Interviewer: What is the target, and where does the binder sit on it?

Designer: It is a primosomal replication protein PriB/PriC domain protein from Gammaproteobacteria, possibly just one domain of it. The site is mostly helical, with a short strand alongside, and the binder is an antibody Fv. Every structure and outcome here is computed rather than measured, with binding predicted from how a model scores the interface.

Interviewer: The target sequence is: MTLAQVQALIDAYYQAEMDLLAGKTVTFQGRTVSSENLSEIRKGRHEMEQRKQSLLSGRNRLSPSLARFE

The starting design is: VH: QVQLVQSGAEVKKPGSSVKVSCKASGGTLNFFVVSWVRQAPGQGLEWMGGIIIYLGVANYAQKFQGRVTITADESTSTAYMELSSLRSEDTAVYYCARQFETDDDEDKTIVYGLGIWGQGTTVTVSS VL: QSALTQPASVSASPGQSITISCTGTSSDVGYLAYVSWYQQHPGKAPKLLIFDVSKRPSGVSHRFSGSKSGNTASLTISGLQAEDEADYYCSSSPNSFNRVFGTGTKVTVL

In silico complex, binder last:
């Protein structure tokens, strides 16, 4: 996955979390989910944020200046 | 080049449902928002909803909430839109469209603009 | 839900410049965030001209430029040519899952 793809997934998880906190229903992985499933959404977002940091750390080791412009 | 190929034209009766497919060739849809946009004859573009295939997360325009279902198959990089309880005013061309990914070599970004469009699917609702 | 407001039509002669406005309301999260512009010729799918208010994809002519001020985004077409005769739509996306289109503008080249 590219950094752009990982960021797009983080944004999607964040929007799903906000919708669930507002009491809305969200379609997630082919099923309708509710606030009871908030921990799954948060876990998925956390995993994507960790992937983002791993990609940025790889950039920093190869090209530290690139990380400053993100 | 990624191309979006949609299923063929359909003629439907009021009260029925239609399901339109949108398949990527030459690339993937999985990490992008795929939107469904319709256009009635002589009218403007109307956003219906979107999905990220990899996550299976979908959201809908309020006007279509309860009548539209957007789904996907990650393994085939295909999105689907199903519209139920069809009425004559649902006669339109239905497009799928994918987010644009910038072509900057070092700083590719996925942006909210819809950069790749399917050819459109004409759905006619008549009695 | 709510459409962005555009003029119904704009016309000019070849070589002139035109500007198409796109106005959001103050009542909605979807107003004028990450504005994009689309060109649509009759019988064809829309084509992305401008994203993020003012940026052009590769292959889009520098004759197309975008801007935003307050609640109004603008598309400018300079050096108008016959092939620019088409319908033009703005769109606003406050996030990846919410989008609204403008009402559309027919451009006629005289």
């Amino acid at each position: 996955m590219t950094l752009a793809q990982v960021q797009a997934l983080i944004d999607a998880y964040y929007q799903a979390e906000m919708d669930l906190l507002a009491g809305k229903t969200v379609t997630f992985q082919g099923r309708t989910v509710s606030s009871e499933n908030l921990s799954e959404i948060r876990k998925g977002r956390h995993e994507m944020e960790q992937r983002k940091q791993s990609l940025l750390s790889g950039r920093n080791r190869l090209s530290p200046s690139l990380a400053r412009f993100e | 080049q990624v191309q979006l190929v949609q299923s063929g034209a359909e003629v439907k009766k009021p009260g029925s449902s239609v399901k339109v497919s949108c398949k990527a060739s030459g690339g993937t849809l999985n990490f992008f928002v795929v939107s469904w946009v319709r256009q009635a004859p002589g009218q403007g573009l109307e956003w219906m909803g979107g999905i990220i295939i990899y996550l299976g997360v979908a959201n809908y325009a309020q006007k279509f909430q309860g009548r539209v279902t957007i789904t996907a198959d990650e393994s085939t990089s295909t999105a689907y839109m199903e519209l139920s309880s069809l009425r004559s005013e649902d006669t339109a061309v239905y497009y799928c469209a994918r987010q644009f990914e910038t072509d900057d070599d070092e700083d590719k970004t996925i942006v909210y603009g819809l950069g790749i469009w399917g050819q459109g699917t004409t759905v006619t609702v008549s009695s | 839900q709510s459409a962005l407001t555009q003029p119904a039509s704009v016309s000019a002669s070849p070589g002139q410049s035109i500007t198409i406005s796109c106005t959001g309301t103050s009542s909605d999260v979807g107003y004028l965030a990450y504005v994009s512009w689309y060109q649509q010729h009759p019988g064809k799918a829309p084509k992305l001209l401008i994203f993020d208010v003012s940026k052009r994809p590769s292959g889009v002519s520098h004759r197309f430029s975008g801007s935003k001020s307050g609640n109004t985004a603008s598309l400018t077409i300079s050096g108008l040519q016959a092939e620019d005769e088409a319908d033009y739509y703005c769109s606003s996306s406050p996030n990846s899952f919410n989008r609204v289109f403008g009402t559309g503008t027919k451009v006629t080249v005289l």

How do we tell their residues apart?

Designer: HC marks the binder's heavy chain and LC its light chain, and other residues are the target's. Numbering is sequential along each chain, not by an antibody scheme. Each step is made on the best design so far, the current lead, and compared with it.

Interviewer: The first replacement is HC p.Glu101Asp, in CDR-H3, where the glutamate only grazes target Thr2 and Ala4. What happens?

Designer: It is predicted to bind far more tightly and becomes the current lead. The aspartate hydrogen-bonds to Thr2 and rests against both residues, so a shorter side chain probably places the carboxylate better. The pose also shifts: among other changes, HC Leu55 gains target Phe28, while HC Gly56 loses its backbone hydrogen bond with Gln29.

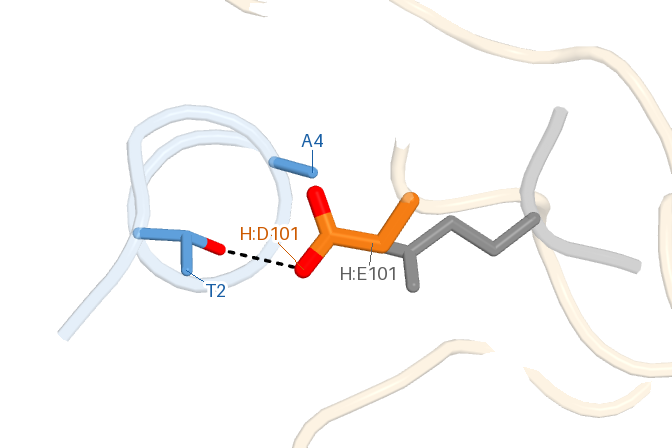
HC p.Glu101Asp beside target Thr2 and Ala4, with the old side chain gray, the new one orange and target residues blue. Throughout, dashed lines are the polar contacts of just the one model drawn; the text follows the consensus of the predictions, so the two can differ.

Interviewer: And HC p.Gly56Ser, in CDR-H2, where the glycine brushes target Thr27?

Designer: That is predicted to impair binding. Serine makes the same faint contact, so the contacts don't explain it. The loop may need glycine's backbone freedom.

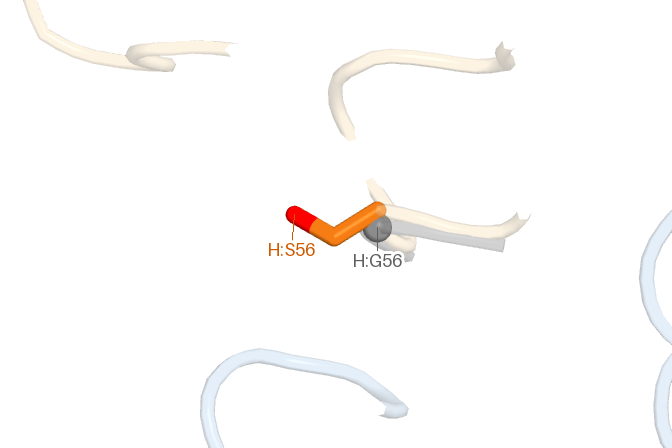
HC p.Gly56Ser, with no target residue close enough to draw.

Interviewer: HC p.Lys108Asp reverses a charge in CDR-H3, where the lysine just reaches target Leu3. How does it fare?

Designer: It is about as likely to bind, by the model, and is not kept. The aspartate forms a salt bridge with Arg59, but HC Val57 loses contact with Gln15, which may offset the gain.

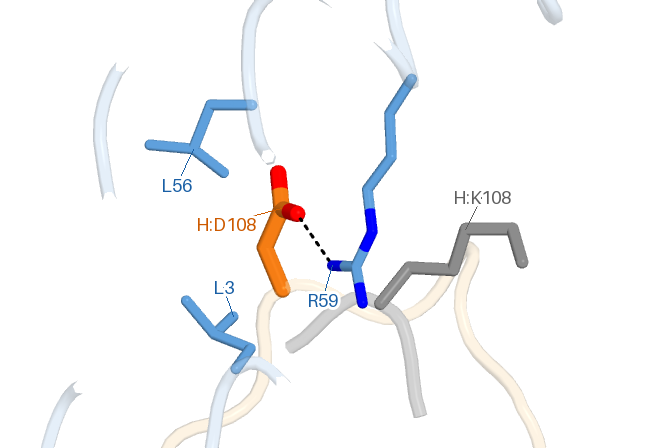
HC p.Lys108Asp with target Leu3, Leu56 and Arg59.

Interviewer: What about HC p.Leu55Gln with LC p.Asn95Arg and LC p.Phe97Tyr?

Designer: HC Leu55, in CDR-H2, nestles among target Leu9, Tyr13, Phe28 and Gln29, and its backbone hydrogen-bonds to that of Gln29. In CDR-L3, LC Asn95 skims Asp11, and LC Phe97 lies against Asp11 and Ala12. The variant is far less likely to bind, by the model, and has no reliable placement. A polar glutamine in a hydrophobic patch is a plausible cause, but any of the three could contribute.

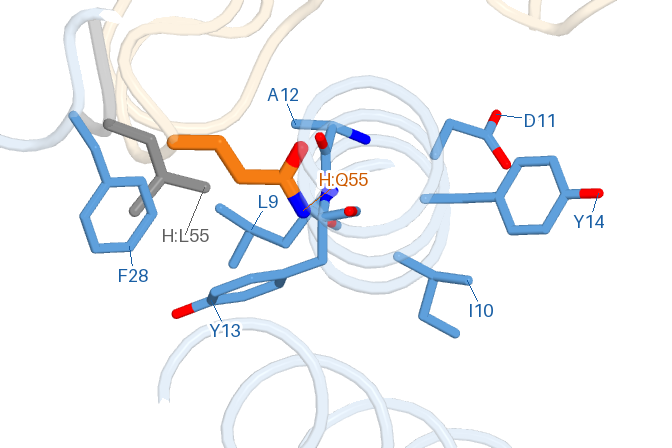
HC p.Leu55Gln overlaid on the earlier pose, near target Leu9, Tyr13 and Phe28.

Interviewer: HC p.Asp107Glu lengthens a CDR-H3 residue that lightly touches target Leu3 and Arg59. The result?

Designer: Predicted binding is essentially unchanged, and the current lead stays. The glutamate holds no lasting contact, which suggests a peripheral position.

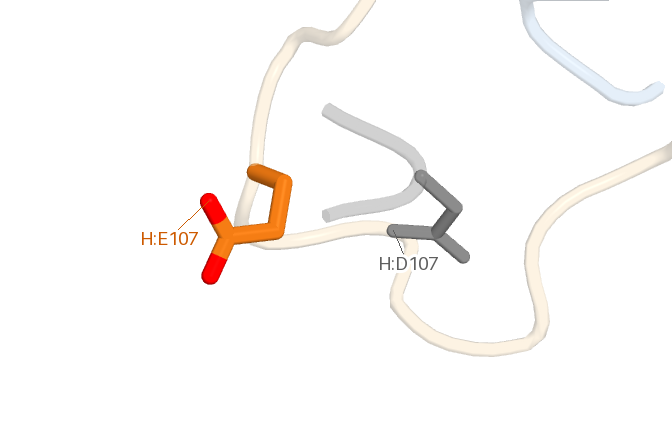
HC p.Asp107Glu, with the old binder overlaid on the new pose and no target residue close enough to draw.

Interviewer: Next is HC p.Leu55Ile, at the leucine among target Leu9, Tyr13, Phe28 and Gln29.

Designer: It is predicted to bind more weakly. Isoleucine keeps those contacts and the backbone bond, and even adds Ala12, so lost contacts are not the reason. Perhaps branching next to the backbone fits less comfortably here.

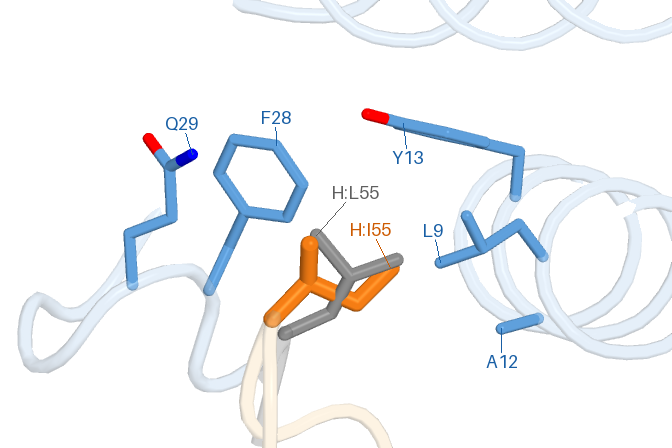
HC p.Leu55Ile with target Leu9, Ala12, Tyr13, Phe28 and Gln29.

Interviewer: How about HC p.Asn59His, HC p.Gln99Tyr and LC p.Asn98Lys together?

Designer: HC Asn59, in CDR-H2, hydrogen-bonds to target Gln15. HC Gln99 only brushes Ala4 and Ala8, as LC Asn98 does Gln15. The combination is far inferior by the score. Histidine still touches Gln15 but lacks the hydrogen bond, and the other two stay marginal. HC Leu55 also loses Phe28 and Gln29, so CDR-H2 seems to loosen, though no single replacement can be blamed.

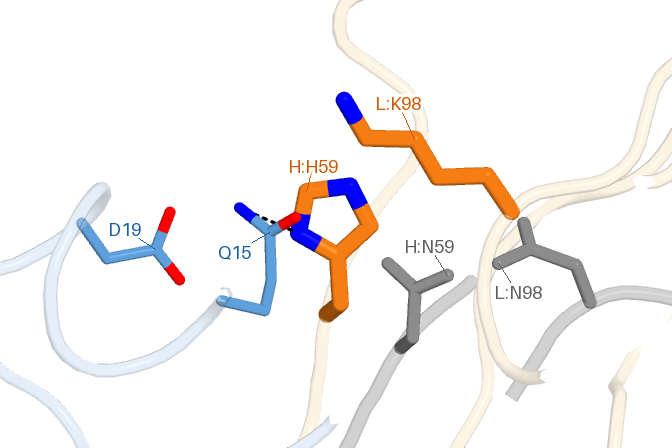
HC p.Asn59His and LC p.Asn98Lys with target Gln15 and Asp19.

Interviewer: LC p.Phe97Met removes the ring lying against target Asp11 and Ala12. What follows?

Designer: It is predicted to improve binding and is carried forward. Methionine keeps both contacts and reaches Gln15, and LC Asn95 settles against Asp11, although HC Leu55 packs less on Gln29 and HC Val57 on Gln15. A flexible chain may follow the helix surface better than a rigid ring.

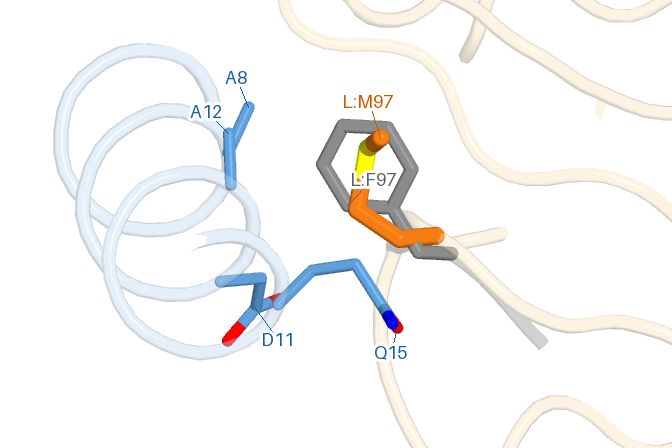
LC p.Phe97Met with target Ala8, Asp11, Ala12 and Gln15.

Interviewer: And HC p.Ile52Pro, in CDR-H2, where the isoleucine covers target Ala8, Leu9 and Ala12?

Designer: By the model, it is much less likely to bind, and no dependable pose emerges. Proline restricts the backbone and removes its amide hydrogen, so it may distort the loop as well as cover that patch poorly.

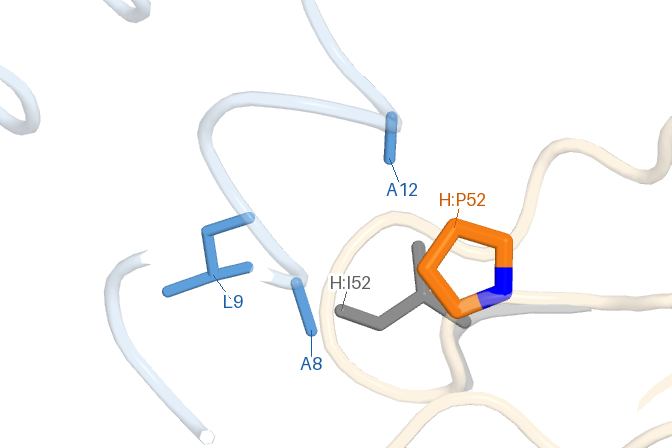
HC p.Ile52Pro overlaid on the earlier pose, with target Ala8, Leu9 and Ala12.

Interviewer: The next step combines HC p.Tyr54Phe, HC p.Val57Thr and HC p.Tyr112His.

Designer: HC Tyr54 grazes target Leu9 and Gln29, and HC Val57 sits on Ala12 and Ala16. HC Tyr112, in CDR-H3, lies against Gln7 and hydrogen-bonds to Asp11. The variant is predicted to bind far more weakly and cannot be placed with confidence. Threonine brings a hydroxyl to a nonpolar spot, and histidine may fall short of Asp11, but their effects cannot be separated.

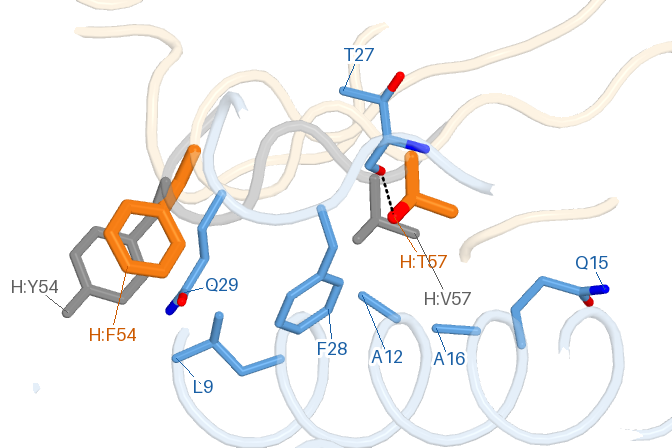
HC p.Val57Thr and HC p.Tyr54Phe near target Leu9, Ala12, Ala16 and Gln29.

Interviewer: What of HC p.Ile52Leu, HC p.Asp105Glu and HC p.Glu106Met?

Designer: The isoleucine covers target Ala8, Leu9 and Ala12, while the two CDR-H3 acids have no stable partner on the target. This set is superior by the score and becomes the current lead. Leucine covers the same patch, the other two remain unengaged, and HC Leu55 packs against Gln29 again. A better CDR-H2 fit is possible, but so is an indirect effect of the CDR-H3 changes.

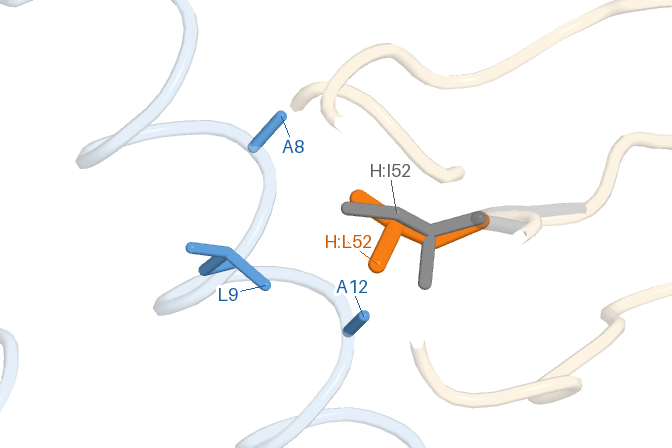
HC p.Ile52Leu with target Ala8, Leu9 and Ala12.

Interviewer: Then come HC p.Leu52Tyr, HC p.Leu55Met and LC p.Asn95Ser.

Designer: Those leucines span the patch from target Ala8 to Phe28, and the asparagine rests on Asp11. The replacements are predicted to impair binding greatly. Tyrosine keeps its predecessor's contacts, but methionine loses Tyr13 and the backbone bond to Gln29, and serine hardly reaches Asp11. HC Asn59 also loses its hydrogen bond to Gln15. Together they probably unseat CDR-H2.

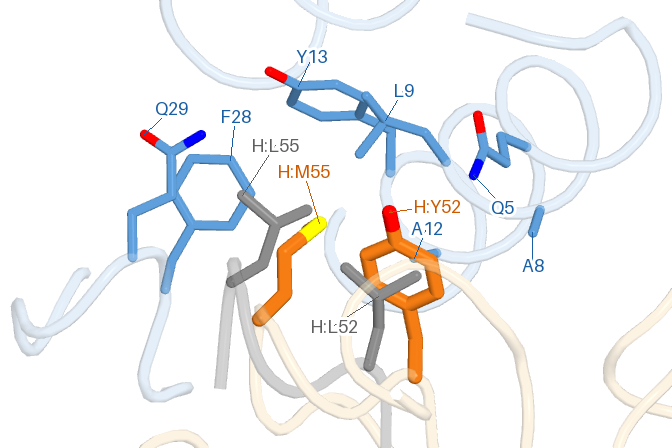
HC p.Leu55Met and HC p.Leu52Tyr near target Ala8, Leu9, Tyr13 and Phe28.

Interviewer: And HC p.Tyr54Asn with HC p.Lys108Val and LC p.Ser96Gly?

Designer: HC Tyr54 still skims target Leu9 and Gln29. HC Lys108 now lies along Leu56, hydrogen-bonding to its backbone and to Asn60, and LC Ser96 hydrogen-bonds to Asp11 through both backbone and side chain. The variant is much inferior by the score, with no trustworthy pose. Losing the serine hydroxyl could matter, though this step does not isolate it.

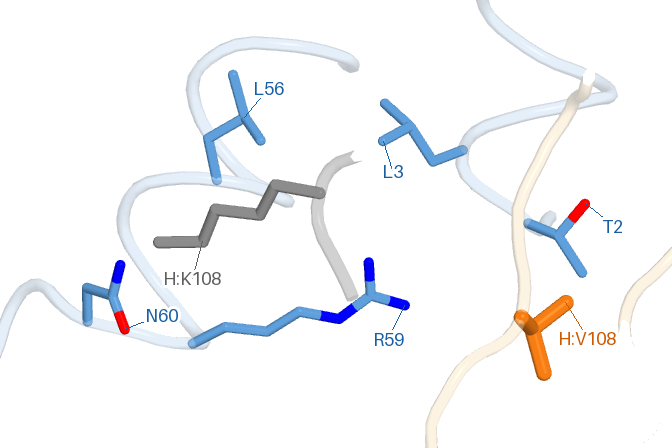
HC p.Lys108Val overlaid on the earlier pose, near target Leu3, Leu56 and Asn60.

Interviewer: HC p.Asp101Glu restores the starting residue where aspartate bonds to target Thr2 and touches Ala4. What does that do?

Designer: It is predicted to bind much more weakly, and its placement becomes uncertain. The charge is the same, so this supports the inference that side-chain length matters here.

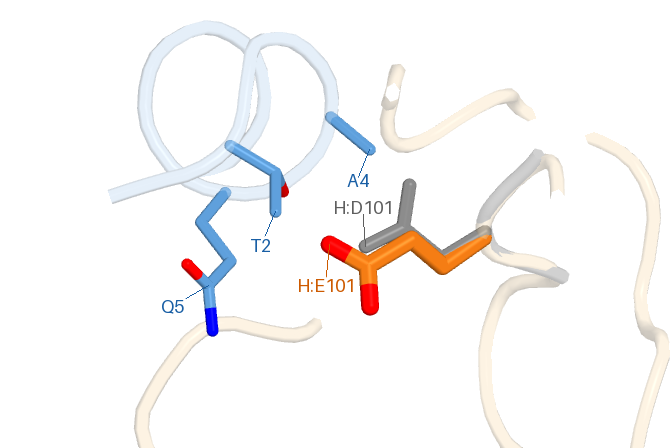
HC p.Asp101Glu overlaid on the earlier pose, with target Thr2, Ala4 and Gln5.

Interviewer: What about HC p.Lys108Ile, at the lysine bonded to target Leu56 and Asn60?

Designer: It is roughly level by the score, so lysine stays. Isoleucine gives up those bonds and leans on Leu3 instead, so the bonds appear dispensable.

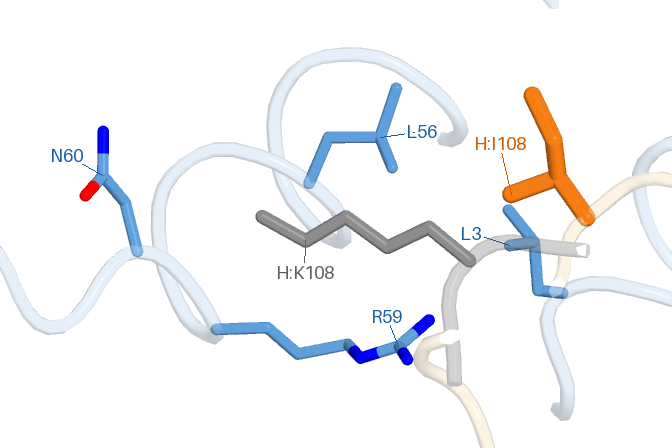
HC p.Lys108Ile with target Leu3, Leu56, Arg59 and Asn60.

Interviewer: And HC p.Lys108Ser, replacing the same lysine with something small?

Designer: Predicted binding again hardly moves, and it is not kept. Serine only brushes target Leu3. Since aspartate, isoleucine and serine are all tolerated, this side chain probably contributes little.

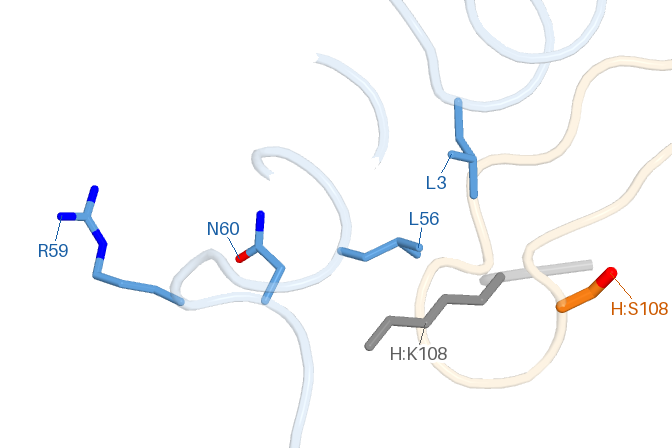
HC p.Lys108Ser with target Leu3, Leu56, Arg59 and Asn60.

Interviewer: How do HC p.Leu55Ser, HC p.Asn59Asp and LC p.Met97Phe fare?

Designer: The leucine sits among target Leu9, Tyr13, Phe28 and Gln29, the asparagine bonds to Gln15, and the methionine spans Asp11, Ala12 and Gln15. The variant is far less likely to bind, by the model. Serine retains only Phe28 and the backbone bond, aspartate loses the hydrogen bond, and phenylalanine misses Gln15. HC Tyr54 gains a bond to Gln29, but HC Tyr112 loses its bond to Asp11. The losses probably add up.

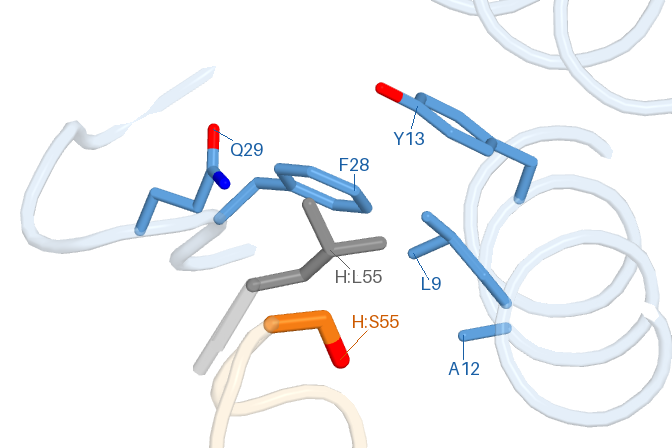
HC p.Leu55Ser with target Leu9, Ala12, Tyr13, Phe28 and Gln29.

Interviewer: And HC p.Thr109Ile, in CDR-H3, where the threonine just reaches target Leu3?

Designer: It is predicted to impair binding severely, leaving no convincing pose. So faint a contact does not explain that. The threonine may help to shape the loop.

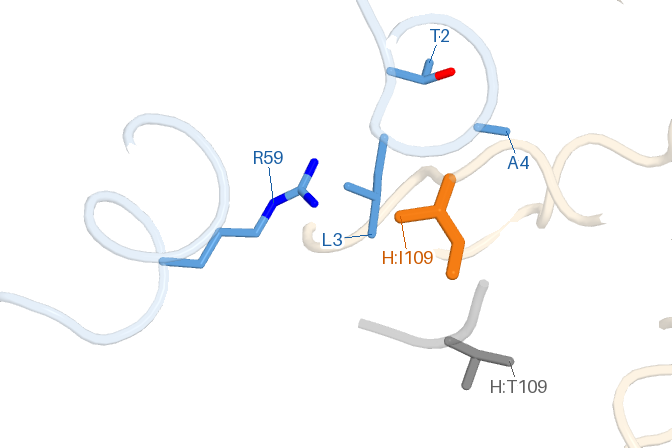
HC p.Thr109Ile overlaid on the earlier pose, with target Thr2, Leu3, Ala4 and Arg59.

Interviewer: Which design comes out best?

Designer: The one carrying HC p.Ile52Leu, HC p.Glu101Asp, HC p.Asp105Glu, HC p.Glu106Met and LC p.Phe97Met. It is predicted to bind far more tightly than the start, with a confidently modelled interface. Its sequence is: VH: QVQLVQSGAEVKKPGSSVKVSCKASGGTLNFFVVSWVRQAPGQGLEWMGGILIYLGVANYAQKFQGRVTITADESTSTAYMELSSLRSEDTAVYYCARQFDTDDEMDKTIVYGLGIWGQGTTVTVSS VL: QSALTQPASVSASPGQSITISCTGTSSDVGYLAYVSWYQQHPGKAPKLLIFDVSKRPSGVSHRFSGSKSGNTASLTISGLQAEDEADYYCSSSPNSMNRVFGTGTKVTVL

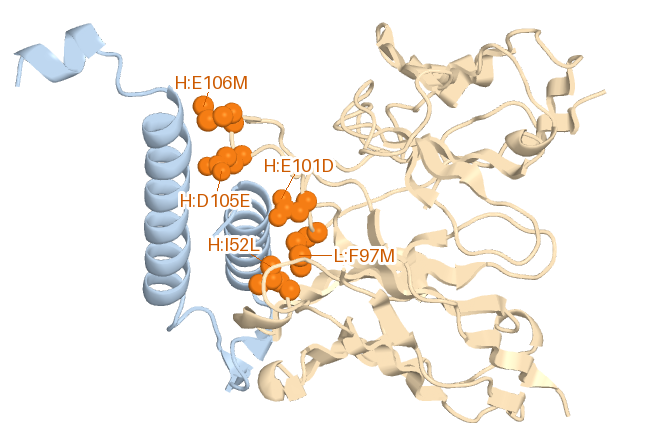
The whole final complex, with the target pale blue, the binder pale orange and side chains that differ from the start as orange spheres.

Interviewer: So what does this target want from a binder?

Designer: The predictions favor a short acid, aspartate, at HC position 101, against target Thr2 and Ala4. They favor aliphatic cover for the nonpolar patch around Leu9, Ala12, Tyr13 and Phe28, supplied by HC Leu52, HC Leu55 and HC Val57, with a backbone bond to Gln29. Flexible methionine is preferred to phenylalanine at LC position 97. The best design also keeps polar partners, HC Asn59 for Gln15, and HC Tyr112 and LC Ser96 for Asp11, though these are only ever replaced in combinations.

Interviewer: And what should be avoided?

Designer: Single replacements argue against HC Glu101, HC Pro52, HC Ile55, HC Ser56 and HC Ile109. Polar residues at HC position 55 also look unfavorable, though that evidence comes from combinations. Changing HC Lys108 brings no predicted gain, even when it creates a salt bridge.